# Editing a nanobody against a response regulatory domain

The target is a response regulatory domain-containing protein from a Dehalococcoidia bacterium.

Target sequence: MQEQRRVLVVGRDTDDMDTVTSTLEGSGYSVTGTLHDDIAIDLAASSEFDAILMADMTQKERTELRGEVLRKQPKIKVVQAEGPESVLTLLKQALR

Starting nanobody, numbered sequentially along the chain: EVQLVESGGGLVQAGGSLRLSCVASGILIRDRPMAWYRQPPGNERDWVATIEGKKTYYADSVKGRFTVSRDNAKNTLYLQMNSLEPEDTATYYCWDYESKIWGQGTLVTVSS

Folding the sequences together gives this model.
């Protein structure tokens, strides 16, 4: 049985979220996406993820969320995307 | 002014089912991110399930057994709990992520 890599995507924009989710699912990832940091923290406290991908966030927001998520899952790979077009490349690099 | 009132808890035998309700006032729950949490006796409050727009998320421990849903017309959030286990015994709380308001909780006791 082949296990999918699990990716938690956190963003701010619905259209960007839809694009990122479709791109990653089309490449075989299992994607859980949310527009709210508190939901991302709840998910990270209860479910294992191989990576968290942060999109459309300020540096302050990324720093705060990264800290909370790493407390819950210290081995999670943290990926910061500047837009939907770079997410697959960055994710593959982080998970190699 | 925001109030969340949980109900539907009670005593149930292992393998049984319950449906919890959370009636909201002071907000409209449509499309609003909301959650269920639970606090087992003597333990910290744990996340159970979240609804965000059309998406639902579940803690691994309840996945496949619990379903979160809402009825916008009744302004009510639900948690359907099936195949209950003694480890599900807890006070269950409704949570609104935006207002950061908790309900008072409803007790679920699952006996073996």
């Amino acid at each position: 049985m082949q296990e999918q890599r699990r990716v938690l995507v956190v963003g701010r924009d619905t259209d960007d979220m839809d694009t990122v989710t479709s791109t990653l699912e089309g490449s075989g990832y299992s994607v859980t996406g949310t527009l709210h940091d508190d939901i991302a923290i709840d998910l990270a406290a209860s479910s294992e993820f191989d990576a968290i991908l942060m999109a459309d966030m300020t540096q302050k927001e990324r720093t705060e969320l990264r800290g909370e998520v790493l407390r819950k899952q210290p081995k999670i790979k943290v990926v910061q995307a500047e837009g939907p077009e770079s997410v697959l490349t960055l994710l593959k690099q982080a998970l190699r | 002014e925001v109030q969340l009132v949980e109900s539907g808890g009670g005593l149930v035998q292992a393998g049984g089912s319950l449906r919890l309700s959370c009636v909201a006032s002071g907000i409209l729950i449509r499309d609003r991110p909301m959650a269920w949490y639970r606090q087992p006796p003597g333990n910290e409050r744990d996340w159970v399930a979240t609804i965000e727009g059309k998406k639902t998320y579940y803690a691994d421990s309840v996945k496949g057994r619990f379903t979160v849903s809402r009825d916008n017309a009744k302004n009510t959030l639900y948690l359907q709990m099936n195949s209950l286990e003694p480890e599900d015994t807890a006070t269950y709380y409704c949570w609104d992520y935006e207002s950061k308001i908790w309900g008072q909780g409803t007790l679920v006791t699952v006996s073996s």

All structures and outcomes here are computed from models of the interface, not measured.

## R to S at position 30, Y to H at position 57

In the binder, R30 of CDR1 has no stable contact, while Y57 of CDR2 lies against target T32, I39 and L43 and hydrogen-bonds to the target's G33 backbone. Could you say whether these edits are likely to hurt the interaction?

Prediction: No, they should help, and this design becomes the parent sequence. S30 makes no stable contact and H57 touches only target L43, so the contacts do not explain the gain.

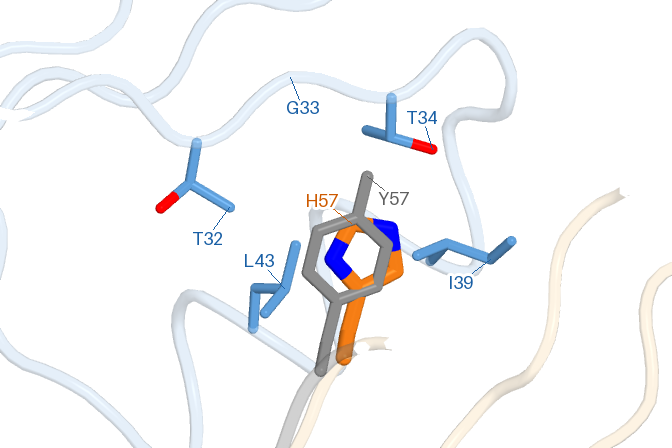
Y to H at position 57, with the old side chain gray, the new one orange, and target T32, G33, T34, I39 and L43 blue. Here and below, any dashes link polar atoms that lie close in one sampled model; the description keeps to bonds found in a majority of the models.

## T to I at position 50, Y to I at position 97

Binder T50 touches target I39. In CDR3, Y97 rests on the target helix at D38 and I39 and hydrogen-bonds to its D42. What's the verdict on two isoleucines?

Prediction: Strongly unfavourable, so the parent sequence stays. No reliable bound arrangement emerges. Isoleucine cannot replace tyrosine's hydrogen bond, although either edit could be responsible.

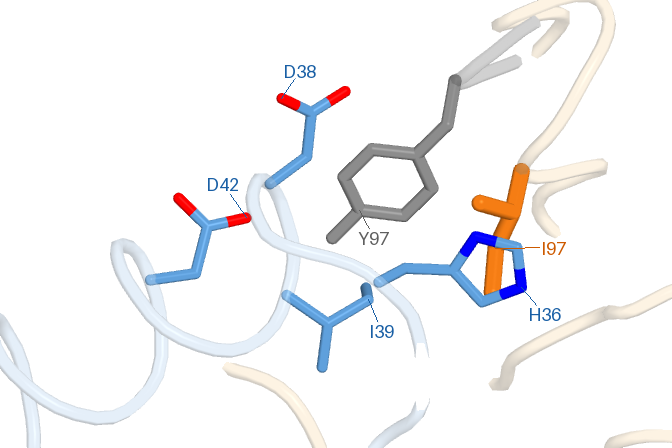
Y to I at position 97, beside target H36, D38, I39 and D42.

## E to D at position 98

Binder E98, in CDR3, has no lasting contact. Does shortening it weaken binding?

Prediction: No, binding looks about the same, and the edit is not kept. D98 retains the charge and likewise finds no steady partner.

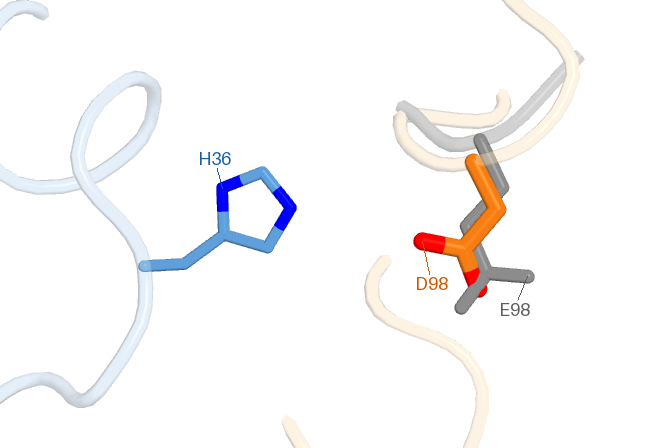
E to D at position 98, near target H36.

## Y to W at position 97

Binder Y97 engages target D38, I39 and D42. Would you estimate that tryptophan improves, impairs or maintains binding?

Prediction: It likely impairs binding severely and is dropped. The nanobody cannot be placed with confidence. Aromatic character alone seems insufficient, perhaps because tryptophan is bulkier and lacks the hydroxyl.

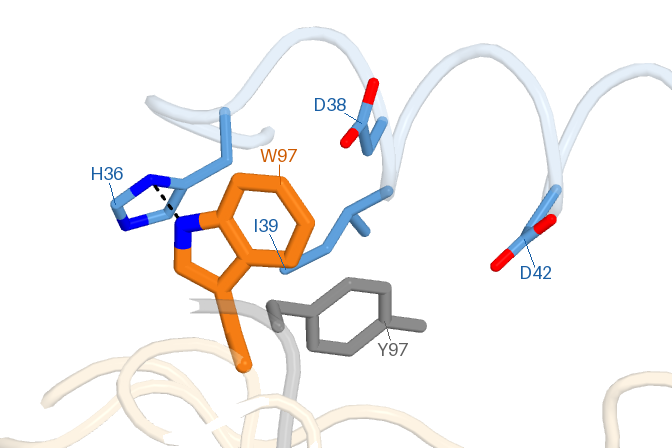
Y to W at position 97, beside target H36, D38, I39 and D42.

## H to F at position 57

Binder H57 touches only target L43. Could you tell me whether phenylalanine is likely to hurt?

Prediction: No, it should help, and it joins the parent sequence. F57 reaches target T32, I39 and L43. Its nonpolar ring probably suits this largely hydrophobic patch better than polar histidine does.

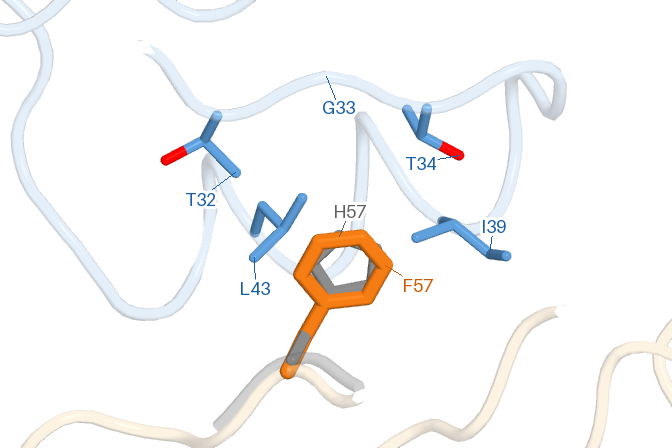
H to F at position 57, with target T32, G33, T34, I39 and L43.

## K to T at position 55, A to L at 59, E to D at 98, S to L at 99

Binder K55 hydrogen-bonds to the target's G33 backbone. A59 grazes target S46, E98 now grazes target H36, and S99 has no steady partner. What's the verdict on this combination?

Prediction: Favourable. Binding improves, and all four edits carry forward. D98 hydrogen-bonds to target H36, L59 still grazes target S46, and T55 and L99 make no stable contact. Elsewhere, binder D60 leaves target S47, and binder K63 no longer sits near the similarly charged target R6. The new bond and reduced repulsion may outweigh the losses, but no single edit can take the credit.

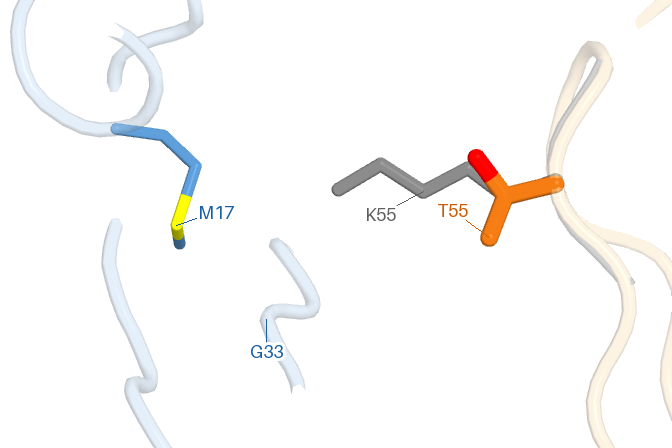
K to T at position 55, with target M17 and G33.

## E to S at position 52, L to M at 59, Y to R at 97, K to Y at 100

Binder E52 hydrogen-bonds to the target's T34 and L35 backbone, and L59 skims target S46. Y97 bonds to target D42, while K100 forms a salt bridge with target D38. Do these edits weaken binding?

Prediction: Yes, greatly, and none is kept. The model finds no dependable complex, plausibly because several polar anchors disappear together.

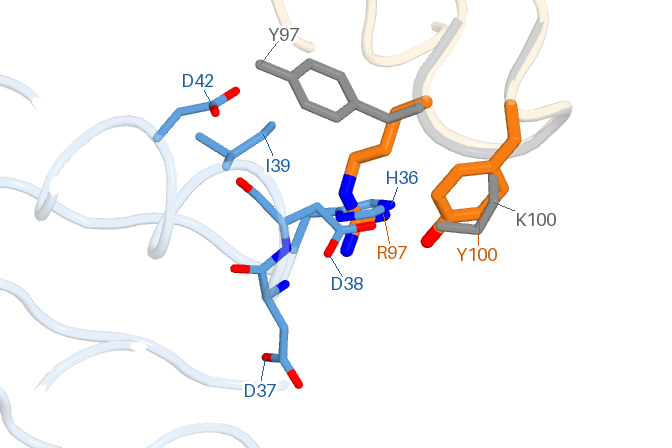
K to Y at position 100 and Y to R at 97, overlaid on the parent sequence's pose, with target H36, D37, D38, I39 and D42.

## P to T at position 33, F to R at 57, Y to H at 97, D to N at 98

Binder P33 and D98 contact target H36, F57 covers the hydrophobic patch, and Y97 bonds to target D42. Do you expect improved, impaired or maintained binding?

Prediction: Likely much impaired, so the parent sequence stands. The bound arrangement is uncertain. Altering both aromatic contacts may remove too much support.

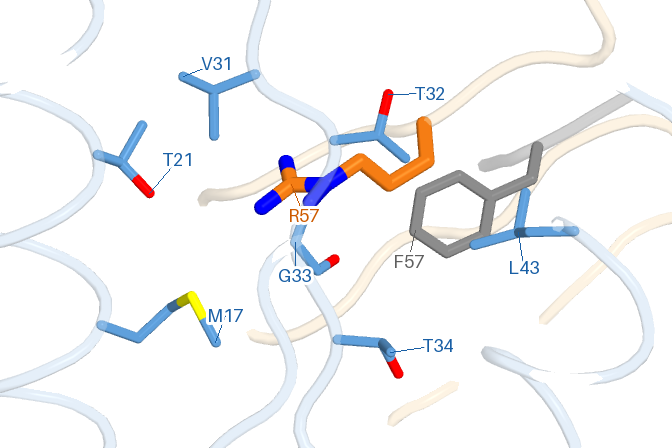
F to R at position 57, with target residues including T32, G33, T34 and L43.

## F to R at position 57, L to F at position 59

Binder F57 covers target T32, I39 and L43, while L59 just reaches target S46. Would you say these edits are likely to hurt?

Prediction: Yes, badly, and both are discarded. R57 keeps target T32 and L43 and bonds to the G33 backbone, but loses I39. F59 settles against target S46. The added contacts apparently cannot offset putting a charge on a nonpolar patch.

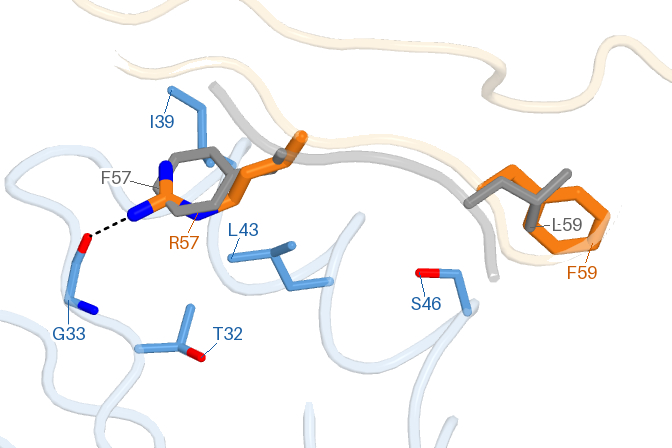
F to R at position 57 and L to F at 59, with target T32, G33, I39, L43 and S46.

## T to L at position 55, F to H at 57, L to A at 59, L to N at 99

Binder T55 and L99 lack steady partners, F57 spans the patch, and L59 brushes target S46. What's the verdict here?

Prediction: Unfavourable, with far weaker binding, so nothing carries forward. H57 retains only target L43, L55 and A59 make glancing contacts, and binder D60 regains target S47. Reduced packing at 57 is a likely cause, consistent with the earlier histidine comparison.

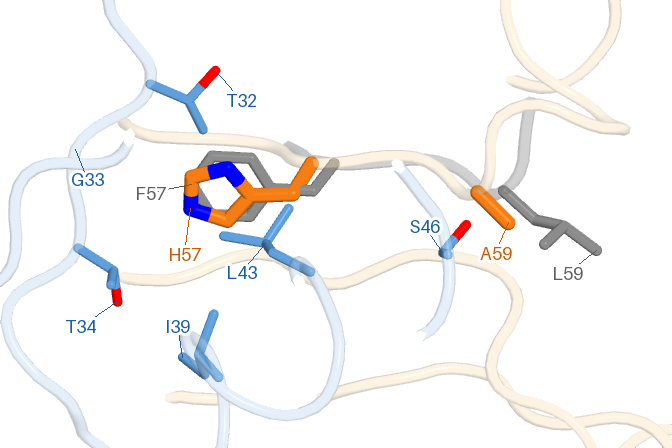
F to H at position 57 and L to A at 59, with target T32, G33, T34, I39, L43 and S46.

## F to S at position 57, Y to L at position 97

Both binder rings touch target I39, and Y97 also bonds to target D42. Does replacing them weaken binding?

Prediction: Yes, sharply, and the design is set aside. No convincing placement emerges. Serine is probably too small for the patch, and leucine offers no side-chain hydrogen bond.

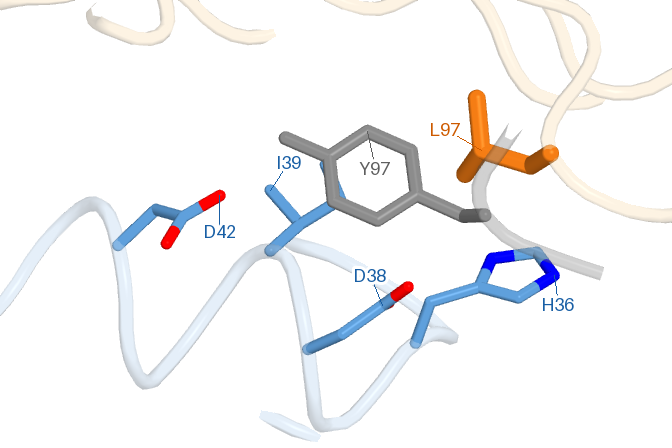
Y to L at position 97, beside target H36, D38, I39 and D42.

## F to N at position 57

Binder F57 bridges the target's strand at T32 and helix at I39 and L43. Would asparagine improve, impair or maintain binding?

Prediction: It likely impairs binding greatly, so F57 stays. N57 touches only target L43. Target R6 gains a salt bridge with binder D60 but also has the positive binder K63 nearby. This lone edit suggests that broad nonpolar coverage matters.

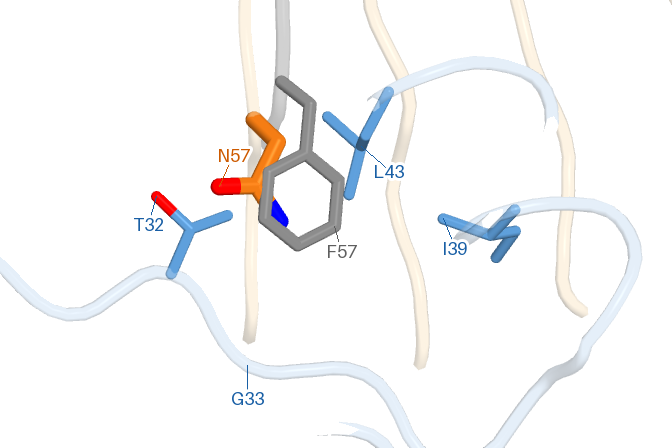
F to N at position 57, with target T32, G33, I39 and L43.

## Y to N at position 97

Binder Y97 lies against target H36, D38, I39 and D42, hydrogen-bonding to the last. Could you judge whether asparagine is likely to hurt?

Prediction: Yes, severely, so Y97 stays. The complex is no longer modelled reliably. Asparagine can donate hydrogen bonds but probably lacks the necessary reach and surface.

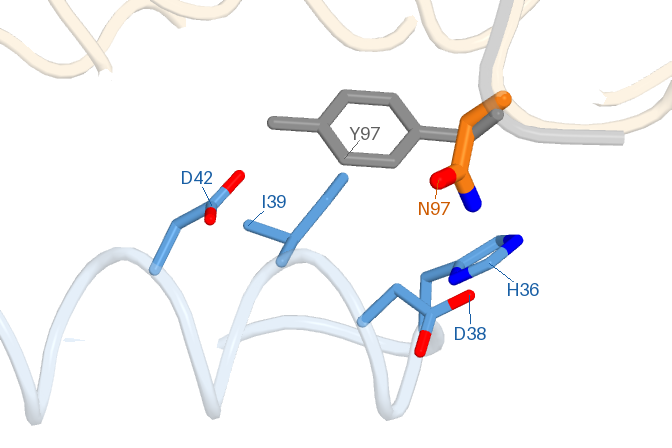
Y to N at position 97, overlaid on the parent sequence's pose, with target H36, D38, I39 and D42.

## P to D at position 33, E to M at 52, F to D at 57, D to N at 98

Binder P33 and D98 meet target H36, E52 bonds to target T34 and L35, and F57 covers the patch. What's your verdict?

Prediction: Very unfavourable, and the parent sequence remains. D33 and M52 touch target I39, which binder T50 loses. D57 forms a salt bridge with target R6 and touches target L43 and F49, while N98 only grazes target H36. The lost hydrogen bonds and ring probably outweigh the new charge pair.

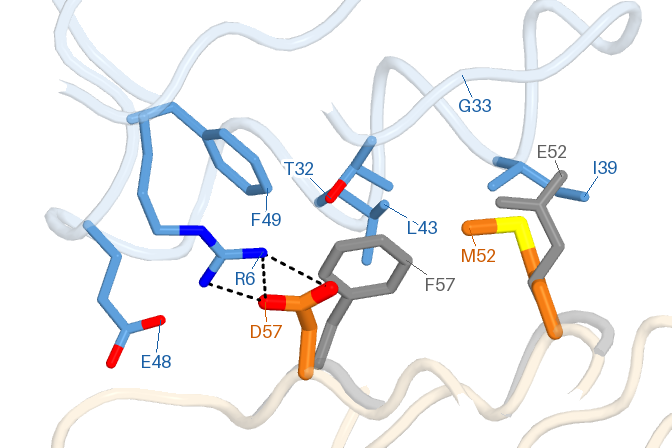
E to M at position 52 and F to D at 57, with the old binder overlaid on the new pose near target R6, T32, I39, L43 and F49.

## T to S at position 50, F to Y at 57, Y to F at 97, D to M at 98

Binder T50 and F57 touch target I39, while Y97 and D98 bond to target D42 and H36, respectively. Does this set weaken binding?

Prediction: Yes, by a wide margin, and it is dropped. S50 keeps target I39, Y57 adds packing and a backbone bond along the target strand, and L59 rests on target S46. However, F97 keeps only target D38 and I39, and M98 has no stable contact. Losing both CDR3 hydrogen bonds may explain the decline.

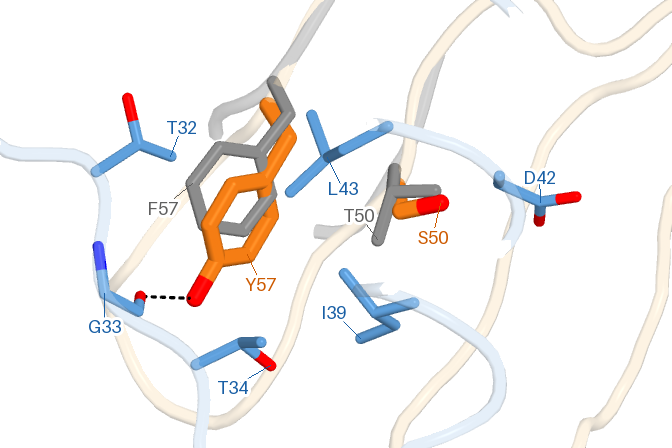
F to Y at position 57 and T to S at 50, with target T32, G33, T34, I39, D42 and L43.

## E to D at position 52, Y to L at position 97

Binder E52 bonds to target T34 and L35, and Y97 to target D42. What is your estimate: improved, impaired or maintained binding?

Prediction: Likely impaired, so neither edit is kept. The nanobody shifts, with D52 bonding to target H36 and L97 touching target H36 and I39. Binder W47 trades target D42 and S46 for T32 and I39. The shorter side chains may be unable to hold the original alignment.

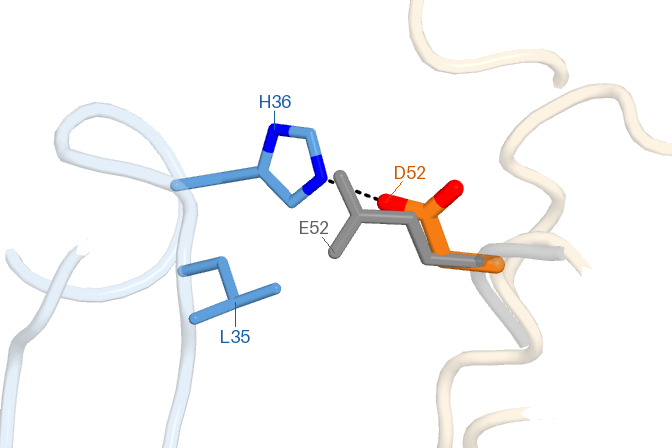
E to D at position 52, with the old binder overlaid on the new pose near target L35 and H36.

## L to I at position 28, T to L at 55, F to Y at 57, D to K at 98

Binder L28 and T55 lack stable contacts, F57 covers the patch, and D98 bonds to target H36. Could you say whether these edits are likely to hurt?

Prediction: Yes, greatly, and none is adopted. Y57 keeps the patch and bonds to the backbone of target G33, which L55 grazes. I28 and K98 have no steady partner, though binder E52 gains target H36. Losing D98's bond is a plausible cause, but it is not isolated.

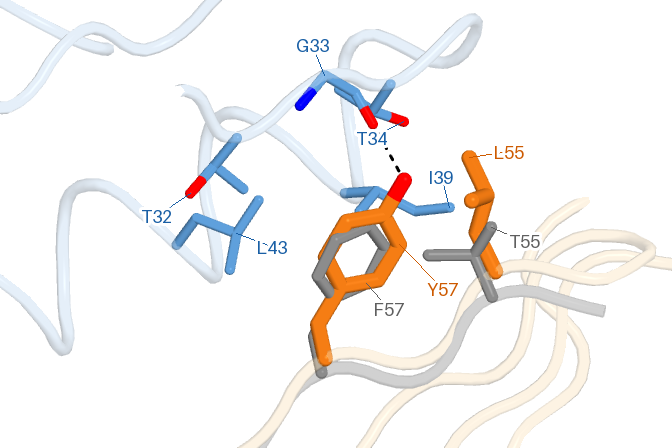
F to Y at position 57 and T to L at 55, with target T32, G33, T34, I39 and L43.

## What this target wants

The best design comes from the sixth round and carries S30, T55, F57, L59, D98 and L99. It is predicted to bind far better than the start, with a confidently modelled interface.

Final sequence: EVQLVESGGGLVQAGGSLRLSCVASGILISDRPMAWYRQPPGNERDWVATIEGKTTFYLDSVKGRFTVSRDNAKNTLYLQMNSLEPEDTATYYCWDYDLKIWGQGTLVTVSS

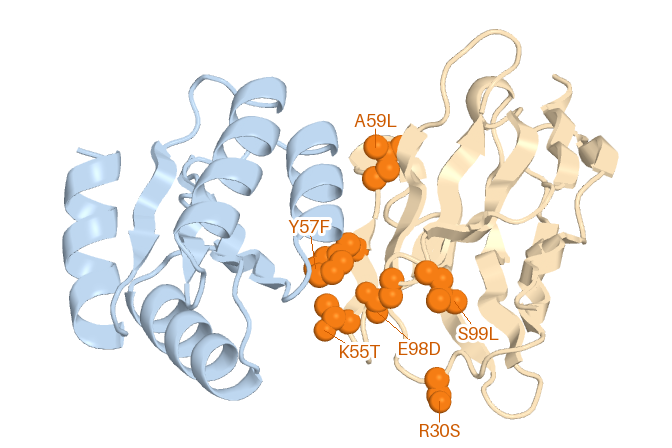
The final complex, with the target pale blue, the binder pale orange, and side chains that differ from the start as orange spheres.

The predictions favor two aromatic anchors in the binder: phenylalanine at 57 over target T32, I39 and L43, and tyrosine at 97, whose hydroxyl can reach target D42. Around them, the favored design pairs E52 with target T34 and L35, D98 with target H36, and K100 with target D38, though their individual contributions are less certain. Binder P33 and T50 add packing, and the unedited framework residues Y37 and W47 meet the target helix.

The predictions disfavor small polar or charged residues at 57 and every design that replaces Y97. They also caution against trading established anchors for extra contacts elsewhere.